# Editing a minibinder against the flagellar export chaperone FliS

The target is bacterial FliS: MSNPYASSAGNAYRETEILSATPGRLVVLTFDGLLAALARARVGITMGNDDVRIAGFDKARLMLGELLAALDVERGGDIARQLSGLYVFLLSELVTLGVRPDVATLDRITGIVRELRDAFHQIADTPRREVA

The starting binder is: MIAKKLYKFLSEEQKKIAEEIYKEIKEEYGDKISDDAILAELILYIAQFPGLNASEYIELLKQ

Predicted complex (target, then binder):
Amino acid sequence: MSNPYASSAGNAYRETEILSATPGRLVVLTFDGLLAALARARVGITMGNDDVRIAGFDKARLMLGELLAALDVERGGDIARQLSGLYVFLLSELVTLGVRPDVATLDRITGIVRELRDAFHQIADTPRREVA
Amino acid sequence: MIAKKLYKFLSEEQKKIAEEIYKEIKEEYGDKISDDAILAELILYIAQFPGLNASEYIELLKQ
Repeated sequence: MSNPYASSAGNAYRETEILSATPGRLVVLTFDGLLAALARARVGITMGNDDVRIAGFDKARLMLGELLAALDVERGGDIARQLSGLYVFLLSELVTLGVRPDVATLDRITGIVRELRDAFHQIADTPRREVA
Repeated sequence: MIAKKLYKFLSEEQKKIAEEIYKEIKEEYGDKISDDAILAELILYIAQFPGLNASEYIELLKQ
């Protein structure tokens, strides 16, 4: 954030920082924010609290937008386009839920998000075999 | 699993890299990590950071 050479090599610096930091950790934190926002929206639906519901869905859309921004659709080929399509589908479902709340649909969306979240950092968190 | 559904969208070059990564991760981790977990995490990194070689992806996966 306070890195003085970000302005002169911004794109290359961001790629290096992402690769040298914990890119999976960053994505996991974003997924966790999305899941927390969906859980907040669920509470809003079940308690009949529109303010809580709307705030939850607004935050969820912001978090999902961050996940979309992380994809390299230009260079990633069909796999990046497919994942982008999944995230766009999830965004469309969140818009529909904002108009017509439905706990069953929300729970299904939450399950998809959780499956994606659980894929990250698994290798880094797994103990290695002692001898290889 | 979402990863199995997405595998078919990898290019042939990406599949070759994925097979190299799979072999090395299984050799190092054995049965402690599932095939689905390796595939899912790898696909997500390829979608975000395309164009790396197998060694570079392995470094990311271990961080």

All structures and binding effects here are model predictions, so experiments might show something different.

## Mutant 1

Q: The binder's Phe9 (helix 1) rests on FliS Asp78, Ile79 and Gln82, Glu27 (helix 2) makes a backbone hydrogen bond to FliS Arg129, and loop residue Pro50 lies against FliS Asp72, Arg75 and Gly76. What do Phe9Tyr, Glu27Asp and Pro50Asp do?

A: Computed binding goes down sharply, and no reliable pose emerges. An acid near FliS Asp72 may be unwelcome, but the edits cannot be separated. The starting design remains the template, the best design so far.

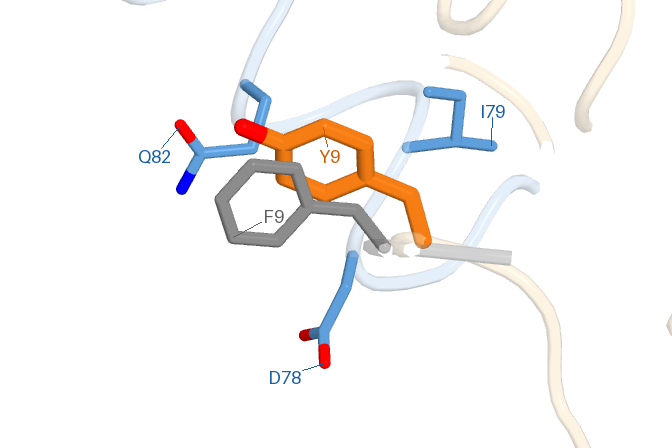
Phe9Tyr overlaid on the earlier pose near Asp78, Ile79 and Gln82, with the old side chain gray, the new one orange and target residues blue. Throughout, dashed lines are the polar contacts of just the one model drawn; some don't hold up in repeat predictions, and the text doesn't count them.

## Mutant 2

Q: Ile2 (helix 1) contacts FliS Glu115 and Leu116. In helix 3, Asp36 has no lasting partner and Gln48 meets FliS Ala70 and Leu71. How do Ile2Leu, Asp36Asn and Gln48Met fare?

A: The mutant is predicted to bind more tightly and becomes the template. Leu2 keeps the target's Leu116, Asn36 stays free, and Met48 reaches FliS Val27, Ala70 and Phe120. Methionine probably suits that greasy patch better than a polar amide, though the other edits may contribute.

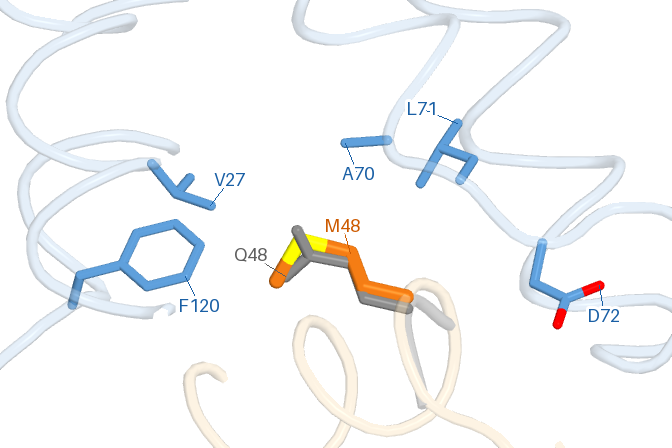
Gln48Met among target residues Val27, Ala70, Leu71 and Phe120.

## Mutant 3

Q: Leu44 (helix 3) sits on FliS Leu83 and Phe120. Lys32 (loop) grazes FliS Thr126 and Pro127, and Lys62 (helix 4) brushes FliS Ile123 and Ala124. What follows from Lys32Asp, Leu44Asn and Lys62Arg?

A: The set is predicted to be very damaging and is dropped. Asn44 loses the target's Leu83, Arg62 approaches the similarly charged FliS Arg128, and the binder's Glu41 loses hydrogen bonds to the target backbone. A polar group in a hydrophobic site and charge repulsion are both plausible costs.

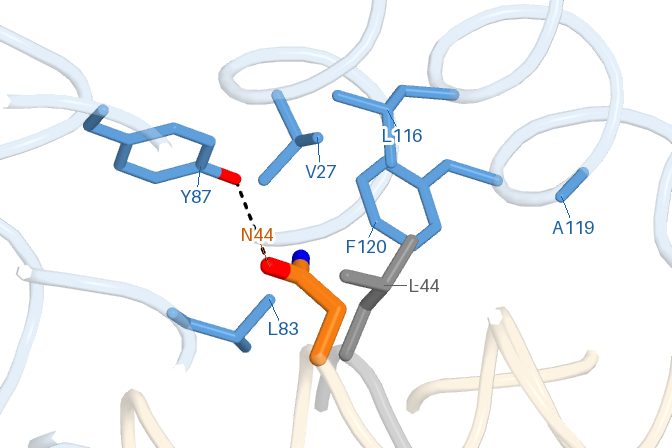
Leu44Asn with target residues Leu83, Leu116 and Phe120.

## Mutant 4

Q: Lys32 lies at the interface's edge, Ala40 (helix 3) scarcely reaches FliS Ala119, and Leu61 (helix 4) touches FliS Ile123 and bonds to the backbone of Ala124. What about Lys32Asp, Ala40Leu and Leu61Ile?

A: Computed binding goes up, and all three edits enter the template. Leu40 spreads across FliS Glu115, Leu116 and Ala119, likely filling space that alanine leaves empty. Ile61 keeps the packing but not the backbone bond. Asp32 stays peripheral, so it probably was not the main problem in mutant 3.

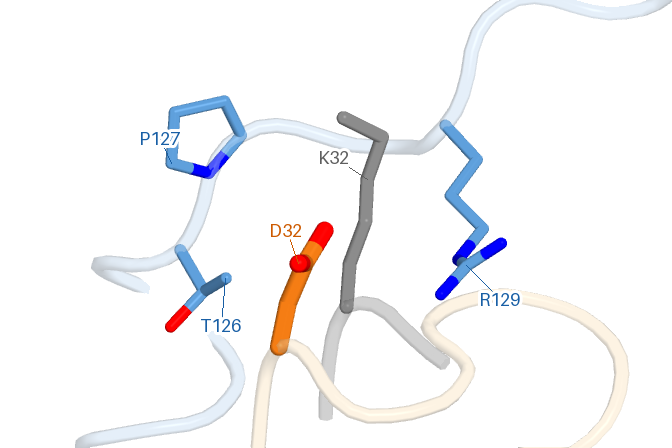
Lys32Asp near target residues Thr126, Pro127 and Arg129.

## Mutant 5

Q: The binder's first residue, Met1, skims FliS Glu115, and Leu40 covers FliS Glu115, Leu116 and Ala119. Ala47 (helix 3) nestles against FliS Ala80 and shares a backbone bond with Asp72. How do Met1Phe, Leu40Tyr and Ala47Ser perform?

A: This mutant is predicted to bind far more weakly, so the template stands. Phe1 finds no partner, Ser47 keeps alanine's contacts, and Tyr40 shifts to FliS Ala119 and Phe120. The binder's Leu2 and Phe9 lose backbone bonds to the target, perhaps because the bulky tyrosine disturbs the fit.

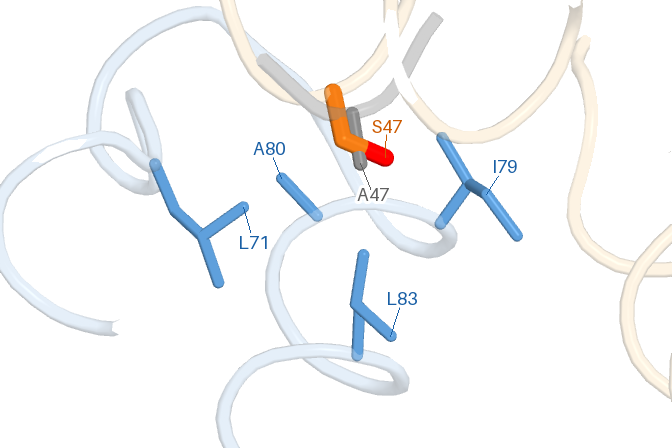
Ala47Ser beside target residues Leu71, Ile79, Ala80 and Leu83.

## Mutant 6

Q: Loop residue Gly30 just reaches FliS Arg129, while Leu40 and Ala47 rest on FliS Leu116 and Ala80, respectively. What happens with Gly30Trp, Leu40Ile and Ala47Arg?

A: Computed binding goes down steeply, with no dependable pose, and nothing is kept. Arginine may be too large for alanine's niche, and replacing glycine could strain the loop.

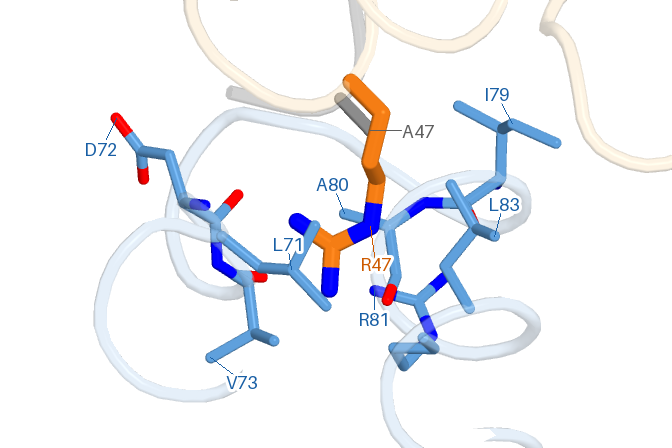
Ala47Arg overlaid on the earlier pose near target residues Asp72, Ile79, Ala80 and Arg81.

## Mutant 7

Q: Leu6 and Phe9, both in helix 1, lean on FliS Ile79, and loop residue Asp31 grazes FliS Arg129. What is the effect of Leu6Asn, Phe9Met and Asp31His?

A: The combination is predicted to be severely damaging and is discarded. With no trustworthy pose to inspect, one guess is that the target's Ile79 loses its hydrophobic cover.

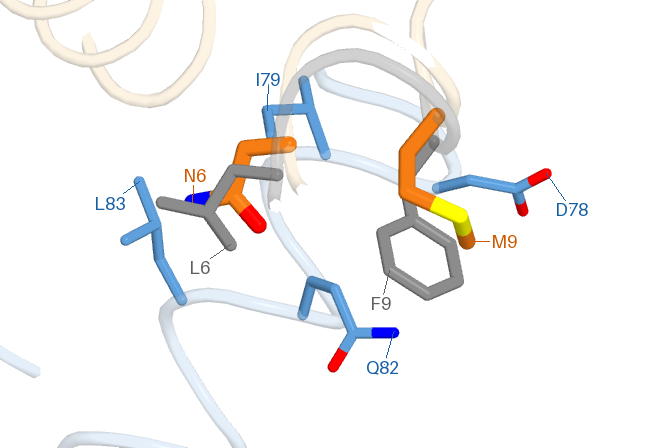
Phe9Met and Leu6Asn with target residues Asp78, Ile79, Gln82 and Leu83.

## Mutant 8

Q: Leu2 contacts FliS Glu115 and Leu116. In helix 3, Ala37 touches FliS Ala119, while Glu41 lies against FliS Phe120 and Ile123 and hydrogen-bonds to the backbone from His121 to Ile123. How do Leu2Met, Ala37Phe and Glu41Arg fare?

A: The mutant is predicted to bind more weakly and is set aside. Met2 loses a backbone bond to FliS Glu115, though Phe37 adds FliS Asp118 and Gln122. Arg41 bonds to the target's Phe120 backbone instead and leaves Ile123, as does the binder's Ile25. Uncovering that isoleucine may outweigh the gains.

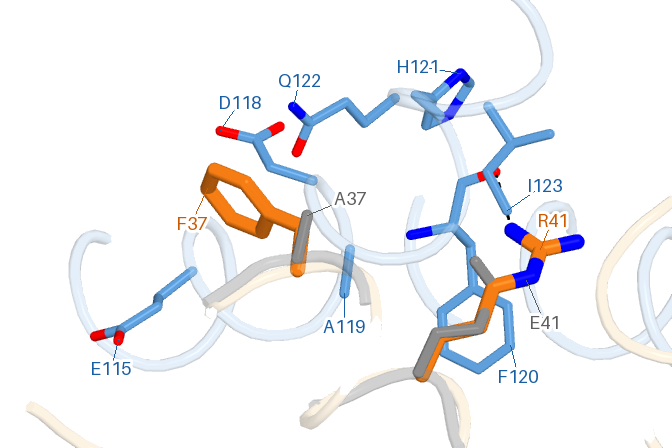
Glu41Arg and Ala37Phe along the target stretch from Asp118 to Ile123.

## Mutant 9

Q: Leu10 (loop) meets FliS Ile79, Tyr45 (helix 3) meets FliS Phe120, and Lys62 brushes FliS Ile123 and Ala124. What do Leu10Met, Tyr45Phe and Lys62Gln bring?

A: Computed binding goes down, leaving the template in place. Met10 and Phe45 keep their partners, and Gln62 remains marginal, so the contacts do not explain the drop.

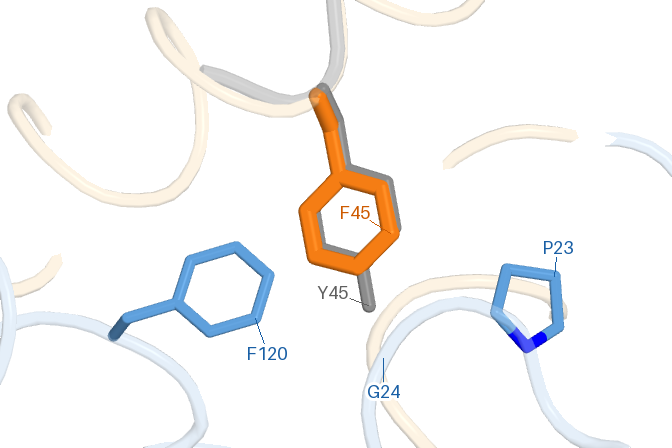
Tyr45Phe near target residues Pro23, Gly24 and Phe120.

## Mutant 10

Q: Asn36 skims FliS Glu115, Glu41 bonds to the target backbone around Gln122, and loop residue Phe49 rests on FliS Pro23. What comes of Asn36Ser, Glu41Val and Phe49Met?

A: The edits are predicted to be tolerated, with about the same binding, and are not adopted. Ser36 is free and Met49 keeps FliS Pro23. Val41 gives up the hydrogen bonds but sits on FliS Ala119, Phe120 and Ile123, while the binder's Ser34 now bonds to FliS Gln122. Glutamate's bonds therefore look replaceable.

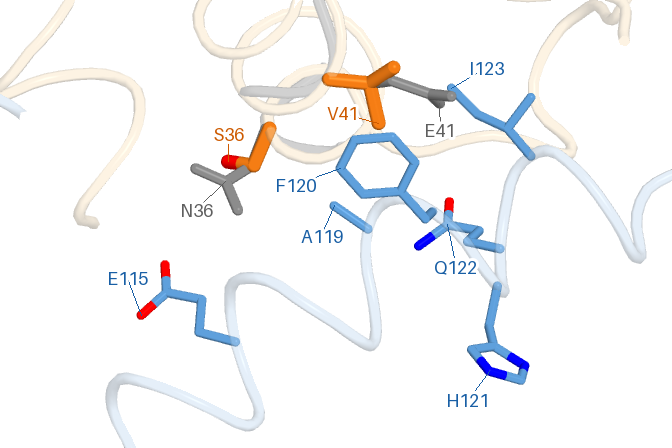
Glu41Val and Asn36Ser with target residues Glu115, Ala119, Phe120 and Ile123.

## Mutant 11

Q: Ile25 (helix 2) touches FliS Ile123, Ala37 touches FliS Ala119, and Met48 lies among FliS Val27, Ala70 and Phe120. How do Ile25Tyr, Ala37Met and Met48Tyr do?

A: Computed binding goes down a long way, no convincing pose is found, and the template is unchanged. Each edit adds bulk, so crowding is a reasonable suspicion.

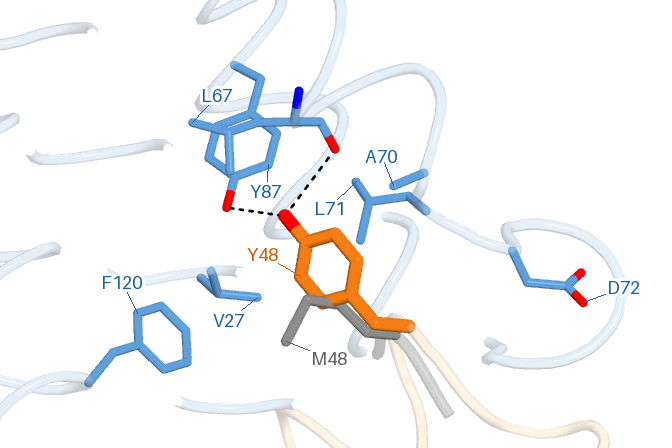
Met48Tyr among target residues Val27, Ala70, Leu71 and Phe120.

## Mutant 12

Q: Glu28 (helix 2) forms a salt bridge with FliS Arg128, Glu41 combines backbone bonds with packing on FliS Phe120 and Ile123, and Lys62 hardly meets the target. What about Glu28Asp, Glu41Ile and Lys62Tyr?

A: The trio is predicted to be advantageous and becomes the template. Asp28 loses the salt bridge but still touches FliS Arg128 and gains a backbone bond with Arg129. Ile41 keeps the packing without glutamate's bonds, Tyr62 settles on FliS Arg128, and the binder's Asn36 now bonds to FliS Glu115. Isoleucine may match its hydrophobic neighbors better, and an aromatic ring can pair well with arginine, but no edit is tested alone.

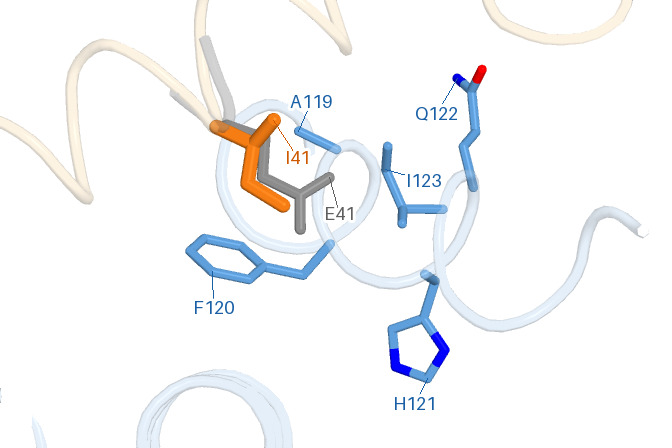
Glu41Ile beside target residues Ala119, Phe120 and Ile123.

## Mutant 13

Q: Glu27 grazes FliS Arg129, Asp28 holds FliS Arg128 and Arg129, and Pro50 lies on FliS Asp72, Arg75 and Gly76. What follows from Glu27Leu, Asp28Gln and Pro50Tyr?

A: The mutant is predicted to bind much more weakly and is dropped. The pose shifts, and none of the new residues keeps a stable contact. Removing acids near the target's arginines may hurt, as may losing proline's hold on the loop's shape.

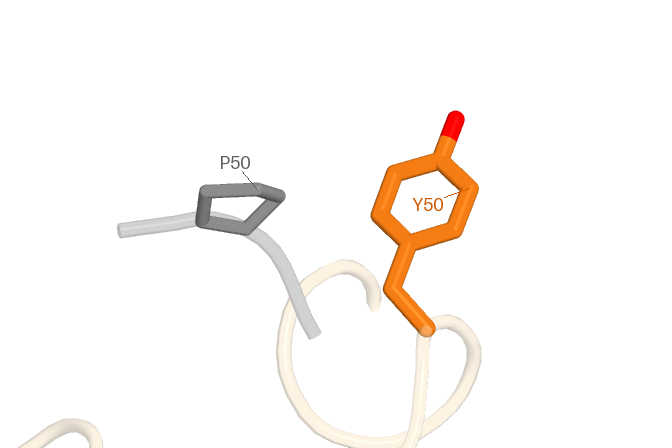
Pro50Tyr with the old binder overlaid on the new pose, where no target residue is close enough to draw.

## Mutant 14

Q: Phe9 covers FliS Ile79, Tyr29 (helix 2) spans FliS Ile123, Thr126, Pro127 and Arg128, and Pro50 bonds through its backbone to FliS Arg75. How do Phe9His, Tyr29Trp and Pro50Tyr fare?

A: They are predicted to be highly damaging, give no settled pose and are not kept. Every mutant replacing Phe9 or Pro50 so far has fared badly in the predictions, so Trp29 need not be responsible.

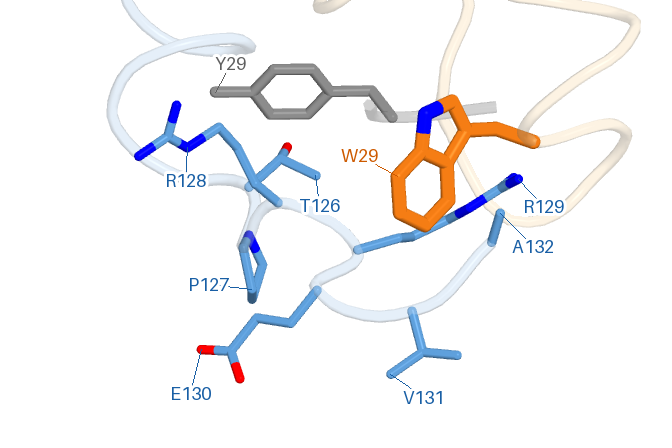
Tyr29Trp overlaid on the earlier pose near target residues Thr126, Pro127, Arg128 and Arg129.

## Mutant 15

Q: Phe9, Asp28 and Ala47 each pair backbones with the target, at Ile79, Arg129 and Asp72, respectively. What do Phe9Gln, Asp28Tyr and Ala47Met do?

A: Computed binding goes down heavily, no credible pose appears, and the template stays. Backbone bonds need close approach, which methionine at 47 might block, while glutamine at 9 offers less hydrophobic surface.

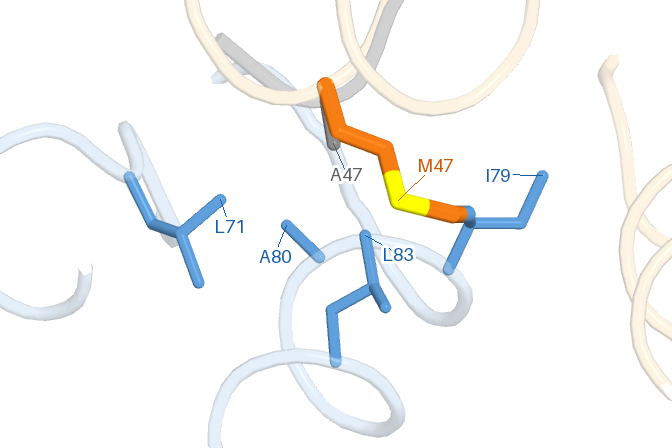
Ala47Met beside target residues Leu71, Ile79, Ala80 and Leu83.

## Mutant 16

Q: In helix 3, Ile41 contacts FliS Phe120 and Ile123, Ile43 contacts FliS Ile79, and Leu44 contacts FliS Leu83 and Phe120. What is the result of Ile41Glu, Ile43Leu and Leu44Ser?

A: The mutant is predicted to bind far more weakly, lacks a reliable pose and is discarded. Earlier templates accommodate Glu41, so suspicion falls mainly on Ser44, echoing the polar Asn44 of mutant 3.

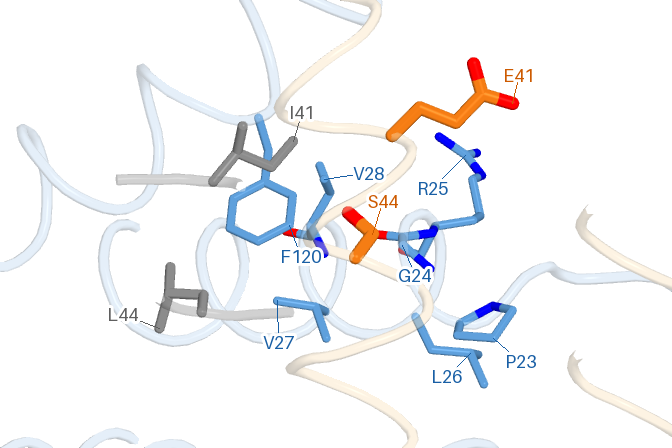
Ile41Glu and Leu44Ser overlaid on the earlier pose near target residues Gly24, Val27 and Phe120.

## The best design and what FliS wants

Mutant 12 is the best design overall: MLAKKLYKFLSEEQKKIAEEIYKEIKEDYGDDISDNAILLILILYIAMFPGLNASEYIELIYQ

It combines the edits of mutants 2, 4 and 12 and is predicted to bind far more tightly than the start, with a confidently modelled interface.

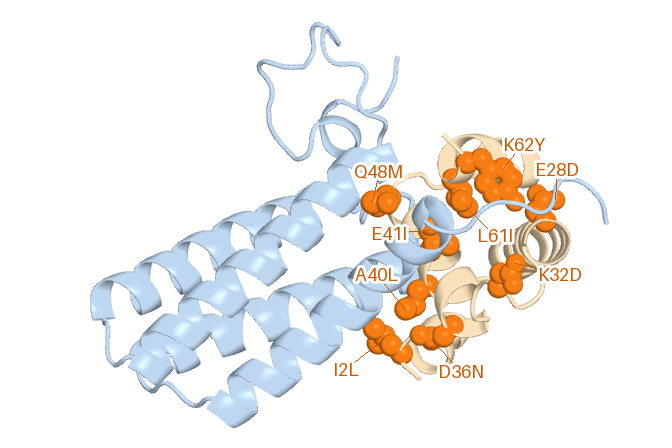
The final complex, with the target pale blue, the binder pale orange and side chains that differ from the start as orange spheres.

The predictions favor a hydrophobic face on the binder's helix 3: Leu40 on FliS Leu116 and Ala119, Ile41 on FliS Phe120 and Ile123, Leu44 on FliS Leu83 and Phe120, and flexible Met48 on FliS Val27 and Ala70. The binder's Leu6, Phe9, Leu10 and Ile43 cover the target's Ile79.

At the edges, the predictions favor tiny Ala47 and rigid Pro50 near FliS Asp72, and an acid at 28 with tyrosines at 29 and 62 around FliS Arg128.

Edits always come in groups, so the warnings are inferences. The predictions argue against replacing the binder's Phe9, Ala47 or Pro50, making position 44 polar, putting tyrosine at 40 or 48, and placing arginine at 41 or 62.